Fitting a nanobody to a bacterial MPN domain

An exposed tryptophan, several arginines and a patch of mixed polar and nonpolar side chains make conflicting demands on a binder, which must cover greasy surface without stranding a charge away from water. That was the problem posed by this largely helical site on a bacterial MPN domain-containing protein. All the structures and binding outcomes here were computed predictions, not experimental measurements.

Target sequence: MSLVWISESVMRELCTEADRAYPLETGGVLAGYVADNGEPVVRAVVGPGPEAVHNRHRFTPDHAWQCRQLDILFSESSGASTYVGDWHTHPDGLPQMSWLDRRTLRSIARHRDAGVARPLMLIGGGSIGEWDWVGHRYRGARLFGLLSESDEVETRTF

Starting nanobody: QVQLVESGGGLVQAGGSLRLSCAASGSISDSDVLGWYRQAPGKQRELVAVIDSDDDTNYADSVEGRSTISSDNAKNTVYLQLSSLKPEDTAVYYCNAYNFGHYPYRGDYDYWGQGTQVTVSS

Predicted complex (target, then binder):
């Protein structure tokens, strides 16, 4: 089973934003790098942005703001921190990929400008103070419906 | 801009069938998800079926096995075939074009049609 490393500060920020938006969905992007062994290391989290639209079952991030935050993180890290994936919440739900989440992850993997062949999607399911975070990583196209397009990955903090 | 126009609703007897159509005008991108939702009186709008540009589909449990979503890219149209209709299927059916944003895409739209009424009599 492959691993995803998430800094403790990122985990705290994720839980704080998830609590703030509950019972509405929230989300954002994850920044860091992919280690030589292929494991993602998440060093920073970008939230929804001031113009995001939060709903019970849908979430629209402030994309222009998120892009600016990614540019800042890239510059401040001298290029060491780049986009590695997306995150969002399922309030009162499970941290499992919906059909739409799978479609989104596939779309990210196909986009040349993302620069990530195996993007991460980190999903928090639950409620205030009780979030269960599960990482999902793109694997590739389904083989006649026999294999899923993504793998659950074990998350570890540092 | 995308405009969505539904048609094909109406009154039908339980056990019957209907084919709903949604004509899309304007620009539809490969990252768009097209679909059908429904809202019964006093209930929240719920998913019925969705289809993406790869013809990958997803159905709500309540209509699986009784519905088929399909698209005709040449006509820029999405269809929902409903069969074995039950009174519980009575609702306004809405066509939806959705592109929720993710880096690096600037997806920021969620377009809905006006809806078409389906009434299933017992």
């Amino acid at each position: 089973m492959s691993l995803v490393w998430i800094s403790e500060s990122v985990m705290r920020e994720l839980c704080t934003e998830a609590d703030r938006a509950y019972p509405l969905e929230t989300g954002g992007v994850l920044a860091g790098y992919v280690a030589d062994n292929g494991e993602p290391v998440v060093r920073a989290v970008v939230g929804p942005g001031p113009e995001a639209v939060h709903n019970r079952h849908r979430f629209t991030p402030d994309h222009a703001w998120q892009c600016r935050q990614l540019d800042i993180l890239f510059s401040e890290s001298s290029g060491a921190s780049t986009y590695v994936g997306d995150w969002h919440t399922h309030p009162d739900g499970l941290p499992q990929m919906s059909w739409l989440d799978r479609r989104t992850l596939r779309s990210i993997a196909r986009h040349r400008d993302a620069g990530v062949a195996r993007p991460l999607m980190l999903i928090g399911g639950g409620s205030i103070g009780e979030w269960d975070w599960v990482g999902h990583r793109y694997r590739g196209a389904r083989l006649f419906g026999l294999l899923s397009e993504s793998d659950e990955v074990e998350t570890r903090t540092f | 801009q995308v405009q969505l126009v539904e048609s094909g609703g109406g009154l039908v007897q339980a056990g019957g069938s209907l084919r709903l159509s949604c004509a899309a005008s304007g620009s539809i991108s490969d990252s768009d998800v097209l679909g059908w939702y429904r809202q019964a009186p006093g209930k929240q709008r719920e998913l019925v079926a969705v289809i993406d540009s790869d013809d990958d589909t997803n159905y709500a449990d309540s209509v699986e096995g009784r519905s088929t979503i399909s698209s005709d890219n040449a006509k820029n149209t999405v269809y929902l075939q409903l069969s074995s209709l039950k009174p519980e299927d009575t609702a306004v059916y809405y066509c939806n074009a959705y592109n929720f944003g993710h880096y690096p895409y600037r997806g920021d739209y969620d377009y809905w049609g006006q809806g078409t009424q389906v009434t299933v009599s017992s």

Numbering runs sequentially along each chain, with no antibody scheme. In the starting model, the nanobody's CDR1 and CDR2 loops surrounded the target's Trp99, and three CDR2 aspartates paired with the target's Arg103, Arg106 and Arg110. CDR3 stretched from the target's Arg58 to its Tyr83 and His111. Each trial mutated the baseline, the best nanobody so far.

Trial 1 put phenylalanine in place of Tyr98 and glutamate in place of Asp110, both in CDR3, and the pair was expected to help. Without its hydroxyl, the ring kept the target's Leu100 but left its Arg58, while the longer acid preserved the salt bridge to that arginine. Some contacts elsewhere came and went, leaving no clear explanation for the gain. Both mutations entered the baseline.

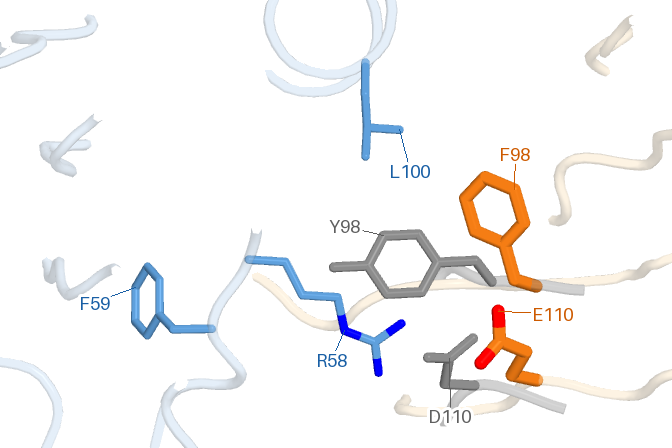
Phe98 and Glu110 near the target's Arg58 and Leu100, with old side chains gray, new ones orange and target residues blue. In every panel, a dashed line is a polar contact in that particular model; the description keeps to bonds found in a majority of the models.

In trial 2, phenylalanine in place of His102 and asparagine in place of Tyr105 were expected to reduce affinity. Both original CDR3 residues had hydrogen-bonded to the target's Ser107, the tyrosine to its backbone. Phe102 lay against the target's Ser107, Ile108 and His111 without such a bond, and Asn105 only grazed the surface. The baseline stood.

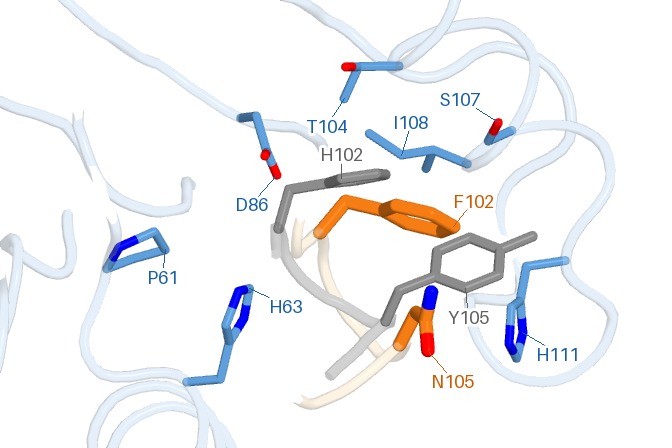
Phe102 and Asn105 with the target's Ser107, Ile108 and His111.

Trial 3 tested phenylalanine in place of His102 alone, and it was expected to hurt. Both hydrogen bonds to the target's Ser107 vanished again, although the nanobody's Tyr105 was unchanged. Histidine offers a flat ring with nitrogens that can hydrogen-bond, and a purely nonpolar ring apparently made a poor substitute. The mutation was dropped.

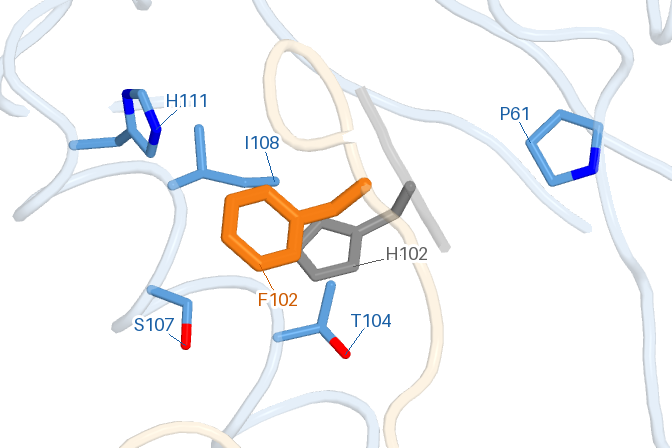
Phe102 among the target's Thr104, Ser107, Ile108 and His111.

Trial 4 combined tryptophan in place of Val33, isoleucine in place of Val50 and glutamine in place of Phe100, and was expected to reduce affinity sharply. The valines, in CDR1 and CDR2, had both rested on the target's Trp99, and the phenylalanine on its Arg58 and Leu100. No reliable binding arrangement emerged. Crowding around Trp99 or lost nonpolar surface in CDR3 could have been responsible, and nothing was kept.

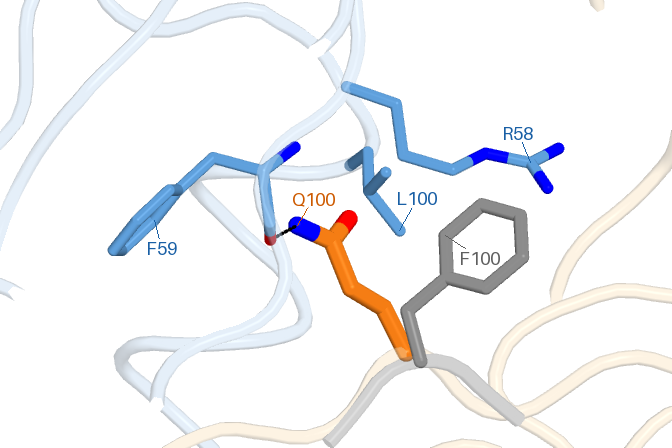
Gln100 with the target's Arg58, Phe59 and Leu100.

Phenylalanine in place of His102 and leucine in place of Tyr103, in trial 5, were expected to hurt badly. The CDR3 tyrosine had touched the target's Val29, Cys67, Leu70 and Tyr83. Leucine gave up Cys67 and Tyr83 for His63 and Gln66, while Phe102 again lacked the bond to the target's Ser107. The neighboring Pro104 also lost contacts, suggesting a displaced loop. The baseline was unchanged.

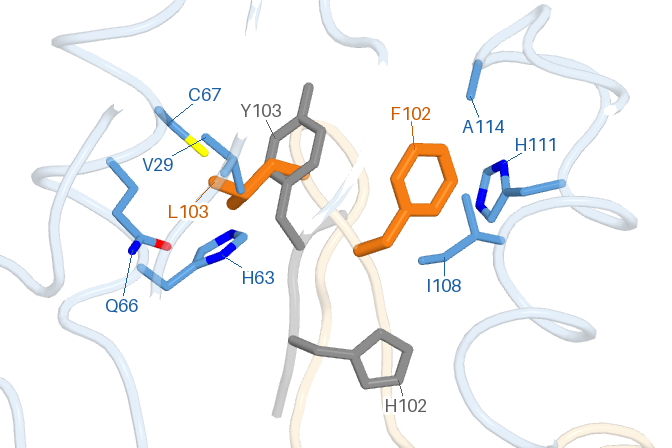
Leu103 and Phe102 with the target's Val29, His63, Gln66, Ile108 and His111.

Trial 6 introduced tyrosine in place of Ser31 and glutamine in place of Val33, with a large expected loss of affinity. In CDR1, the serine's backbone had bonded to the target's Arg103, and the valine had touched both that arginine and Trp99. The variant could not be placed with confidence and was discarded. A longer, polar side chain may have suited the tryptophan's surroundings poorly, though the new tyrosine could also have interfered.

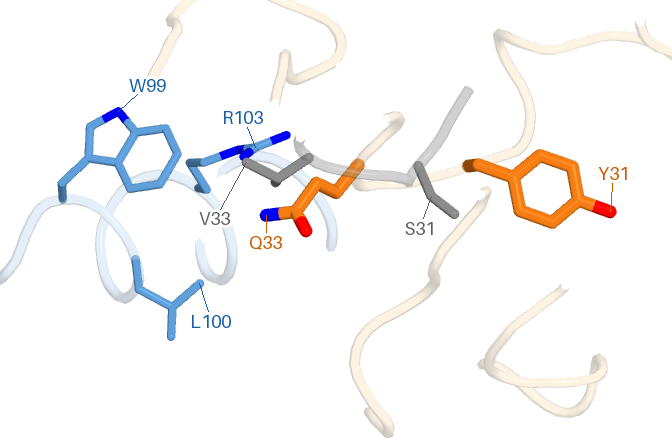
Gln33 and Tyr31 beside the target's Trp99, Leu100 and Arg103.

For trial 7, leucine in place of Tyr103 was the only mutation, and it was expected to hurt greatly. Leucine retained the target's Cys67, Leu70 and Tyr83, added His63 and Gln66, and lost Val29. The nanobody's His102 switched its hydrogen bond from the target's Ser107 to Asp86. These contacts did not readily explain so large a loss, but within this loop the smaller side chain seemed inadequate. Tyrosine stayed.

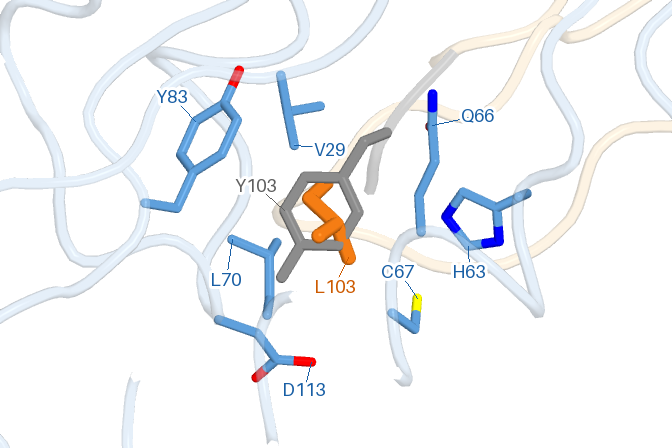
Leu103 with the target's Val29, His63, Cys67, Leu70 and Tyr83.

Trial 8 placed glycine in place of Ser31, serine in place of Tyr103 and methionine in place of Tyr105, and was expected to reduce affinity severely. No dependable complex was modelled. Removing two CDR3 rings plausibly stripped away packing around the target's Tyr83 and His111, while glycine may have loosened CDR1. All three were set aside.

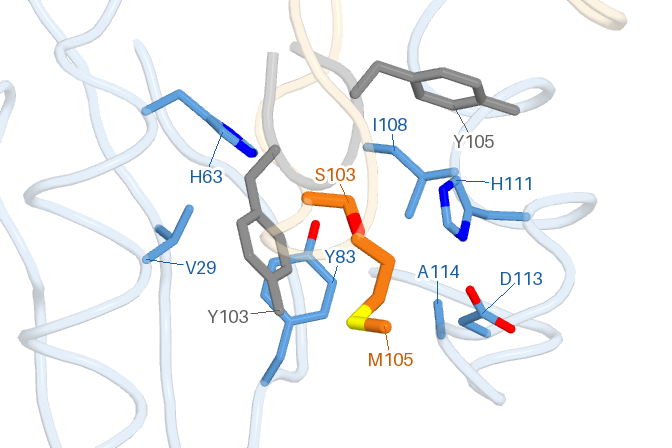
Ser103 and Met105 near the target's Val29, Tyr83 and His111.

In trial 9, isoleucine in place of Val33, isoleucine in place of Phe100 and asparagine in place of Gly101 were together expected to enhance affinity. Ile33 made the same contacts as valine. Ile100 moved from the target's Arg58 and Leu100 to its Arg103 and Thr104. Where glycine had only brushed the target's Pro61, Asn101 settled against it and hydrogen-bonded to the backbone of Phe59. This better-anchored stretch of CDR3 may have mattered, even though the nanobody's His102 traded the target's Ser107 for Asp86. The trio became part of the baseline.

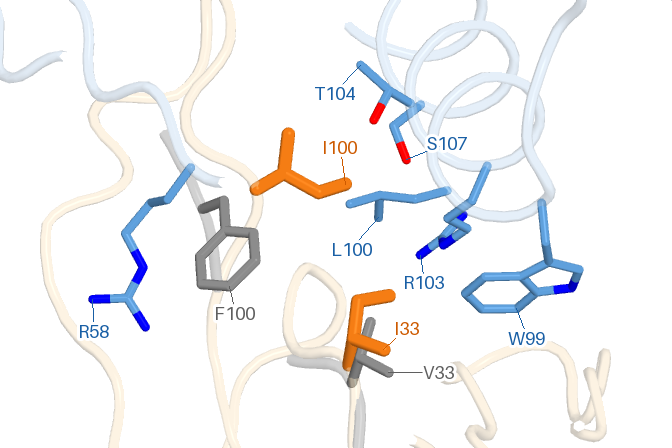
Ile33 and Ile100 with the target's Trp99, Leu100, Arg103 and Thr104.

Trial 10 made four CDR3 mutations: leucine in place of Tyr103, phenylalanine in place of Pro104, asparagine in place of Tyr105 and asparagine in place of Asp108. The set was expected to help. Proline had touched the target's Ile108, His111 and Ala114; phenylalanine added Tyr83, Asp113 and a backbone hydrogen bond to His111. Leu103 sat against the target's His63, Cys67 and Tyr83, and the two new asparagines made little or no contact. The nanobody's His102 regained the target's Ser107, while Asn101 lost its bond to the target's Phe59.

All four were carried forward, including the leucine that had been expected to hurt alone. Perhaps the new ring next door compensated for the missing tyrosine, although no single mutation could be credited.

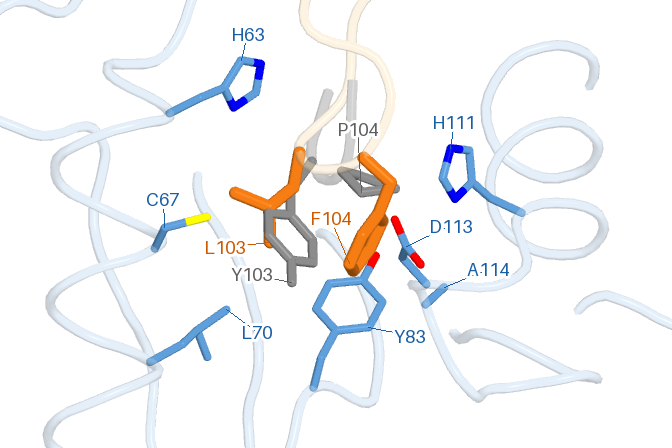
Leu103 and Phe104 with the target's His63, Cys67, Tyr83 and His111.

Trial 11, with aspartate in place of Val50, alanine in place of Ser53 and tyrosine in place of Phe104, was expected to hurt considerably. Asp50 left the target's Trp99 for a salt bridge with Arg103, and the nanobody's Ile33 and Asp52 also lost the tryptophan. Position 53 had hardly made contact, and Tyr104 kept all its partners except the target's Ile108. The new ion pair probably could not repay the lost packing. None of the three was retained.

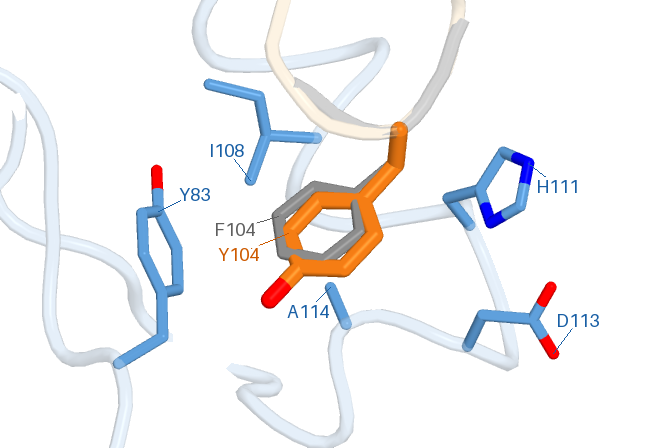
Tyr104 with the target's Tyr83, Ile108, His111 and Ala114.

Glutamine in place of Ile33, valine in place of Phe104 and serine in place of Asn108 made up trial 12, which was expected to reduce affinity greatly. With no credible structure, the cause remained uncertain. The mutations put a polar group where isoleucine had met the target's Trp99 and removed the ring that had spanned its Tyr83 and His111. The baseline remained.

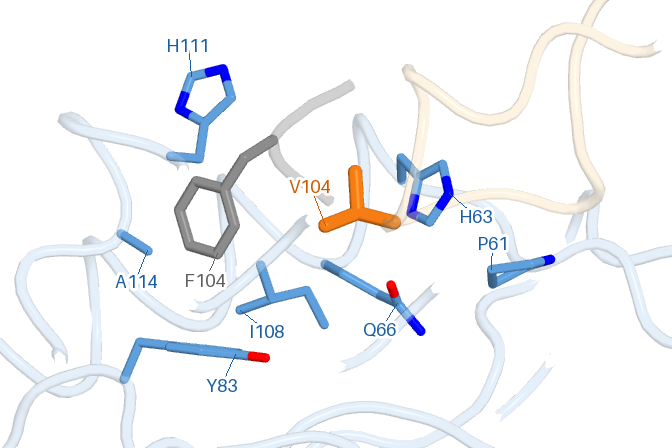
Val104, laid onto the earlier design's pose, near the target's Tyr83, Ile108 and His111.

Trial 13 used glutamine in place of Ser53 and serine in place of Ile100, and was expected to hurt substantially. Gln53 found no lasting partner. Isoleucine had rested on the target's Arg103 and Thr104, which serine scarcely reached, so lost nonpolar bulk was the likelier cause. The pair was rejected.

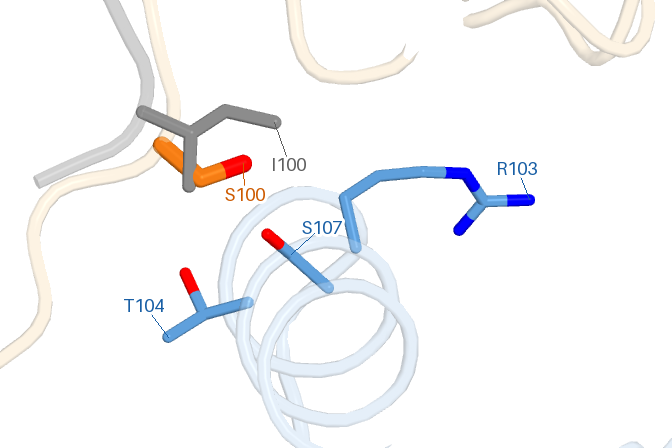
Ser100 with the target's Arg103, Thr104 and Ser107.

In trial 14, leucine in place of Asp54, glutamate in place of Leu103 and glutamate in place of Phe104 brought a steep expected drop in affinity. The model offered no trustworthy arrangement. Leucine could not replace the aspartate's salt bridges to the target's Arg106 and Arg110, and two acids were presumably costly to bury near its Tyr83 and Asp113. Nothing was carried forward.

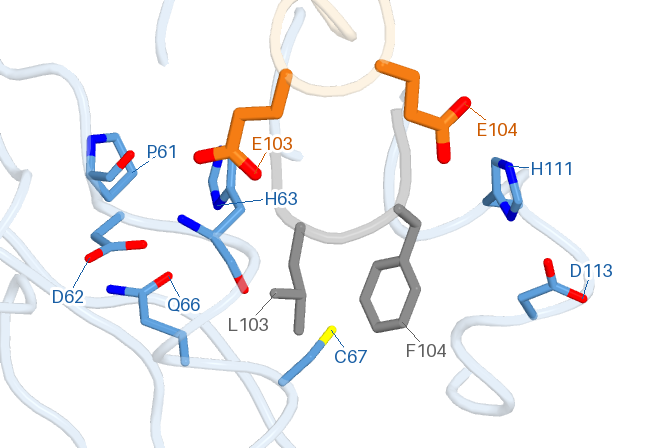
Glu103 and Glu104, laid onto the earlier design's pose, near the target's His63, Cys67, His111 and Asp113.

Trial 15 brought glutamate in place of Ser31, valine in place of Phe98 and serine in place of His102, and was expected to hurt. Glu31 gained a hydrogen bond to the target's Ser107, but Val98 lost the target's Leu100. Ser102 kept the target's Ile108 and bonded through its backbone to His63, while giving up Thr104 and Ser107. The new bonds apparently did not make up for two missing rings, and the baseline held.

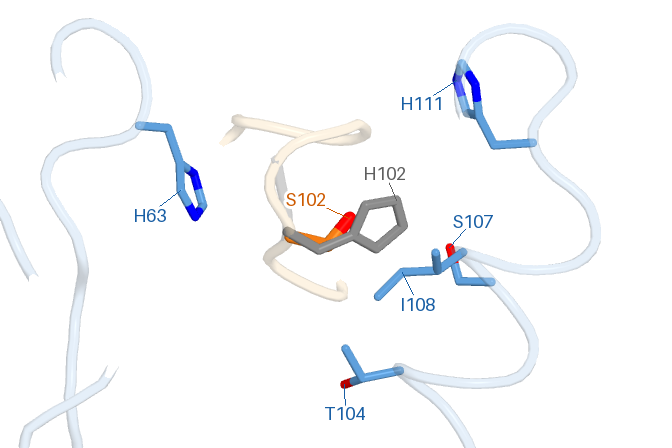
Ser102 with the target's His63, Thr104, Ser107 and Ile108.

Tryptophan in place of Asp30 and tryptophan in place of Asn58 were expected to reduce affinity in trial 16. Trp30 lay on the target's Ser107 and Arg110 but lacked the earlier backbone bond to Arg103, and Trp58 touched the target's Trp99 as asparagine had. Losing an acid near the arginines may have outweighed the added surface. Neither was kept.

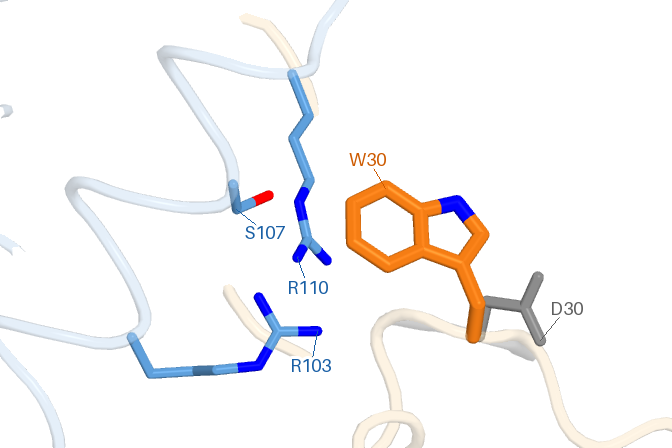
Trp30 beside the target's Arg103, Ser107 and Arg110.

Trial 17 combined isoleucine in place of Thr57, tryptophan in place of Phe98, leucine in place of Ile100 and arginine in place of Phe104, and was expected to hurt severely. Trp98 gained the target's Arg58, but Ile57 lost a backbone bond to the target's Trp99, and Leu100 lost the target's Thr104. Arg104 retained only the target's His111 and approached its Arg112, where like charges probably repelled. The set was discarded.

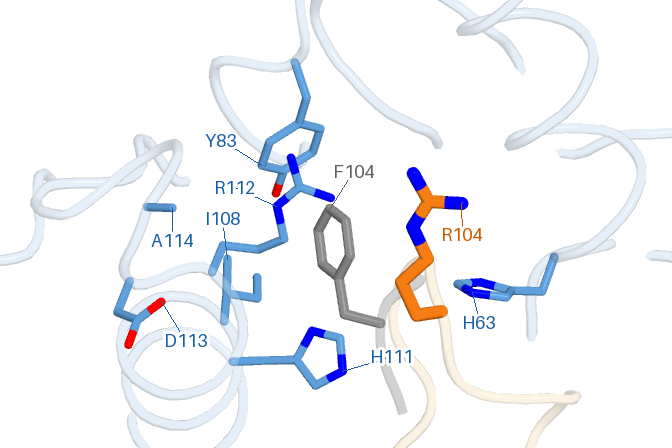
Arg104 near the target's Tyr83, His111 and Arg112.

In trial 18, valine in place of Ile33 was expected to enhance affinity. Both side chains lay against the target's Trp99, so the contacts did not explain the difference; the smaller one may simply have fitted more comfortably. This return to the starting residue was kept, and it suggested that the gain in trial 9 had come from CDR3.

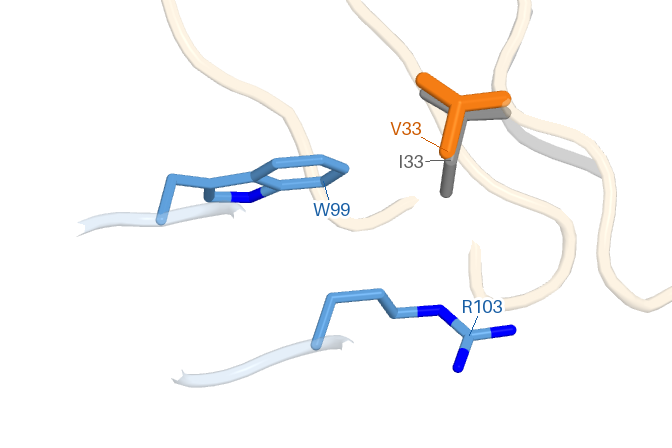
Val33 with the target's Trp99 and Arg103.

That variant was the best overall, with a confidently modelled interface and a predicted affinity far above the start. All its remaining mutations lay in CDR3.

Final nanobody: QVQLVESGGGLVQAGGSLRLSCAASGSISDSDVLGWYRQAPGKQRELVAVIDSDDDTNYADSVEGRSTISSDNAKNTVYLQLSSLKPEDTAVYYCNAFNINHLFNRGNYEYWGQGTQVTVSS

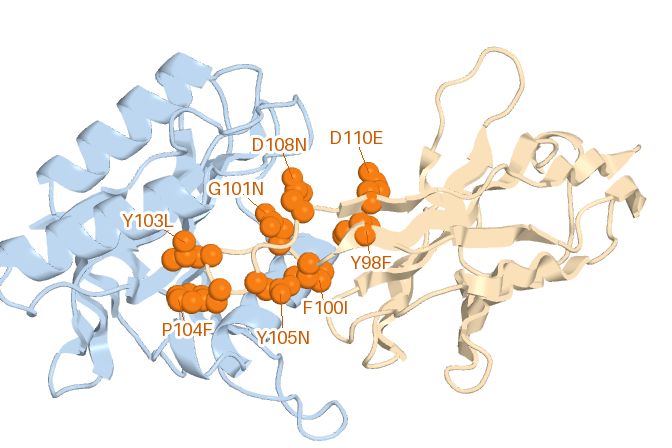
The final complex, with the target pale blue, the nanobody pale orange and side chains that differ from the start as orange spheres.

The predictions favored compact nonpolar residues, Val33 and Val50, against the target's Trp99, with the nanobody's Asp52, Asp54 and Asp56 facing the nearby arginines and its Glu110 paired with the target's Arg58. In CDR3 they favored Phe98 on the target's Leu100, a branched nonpolar Ile100 on its Thr104, a polar Asn101 by its His63, and His102 for both packing and hydrogen bonding at its Ser107. The patch around the target's Tyr83 appeared to want an aromatic ring, first from Tyr103 and later from Phe104 beside Leu103.

The clearest things to avoid were phenylalanine at nanobody position 102 and leucine at 103 without accompanying changes. Less certainly, since these came only in combinations, the predictions disfavored bulky or polar residues at 33 and 50, polar residues at 100, and small or charged replacements for Phe104.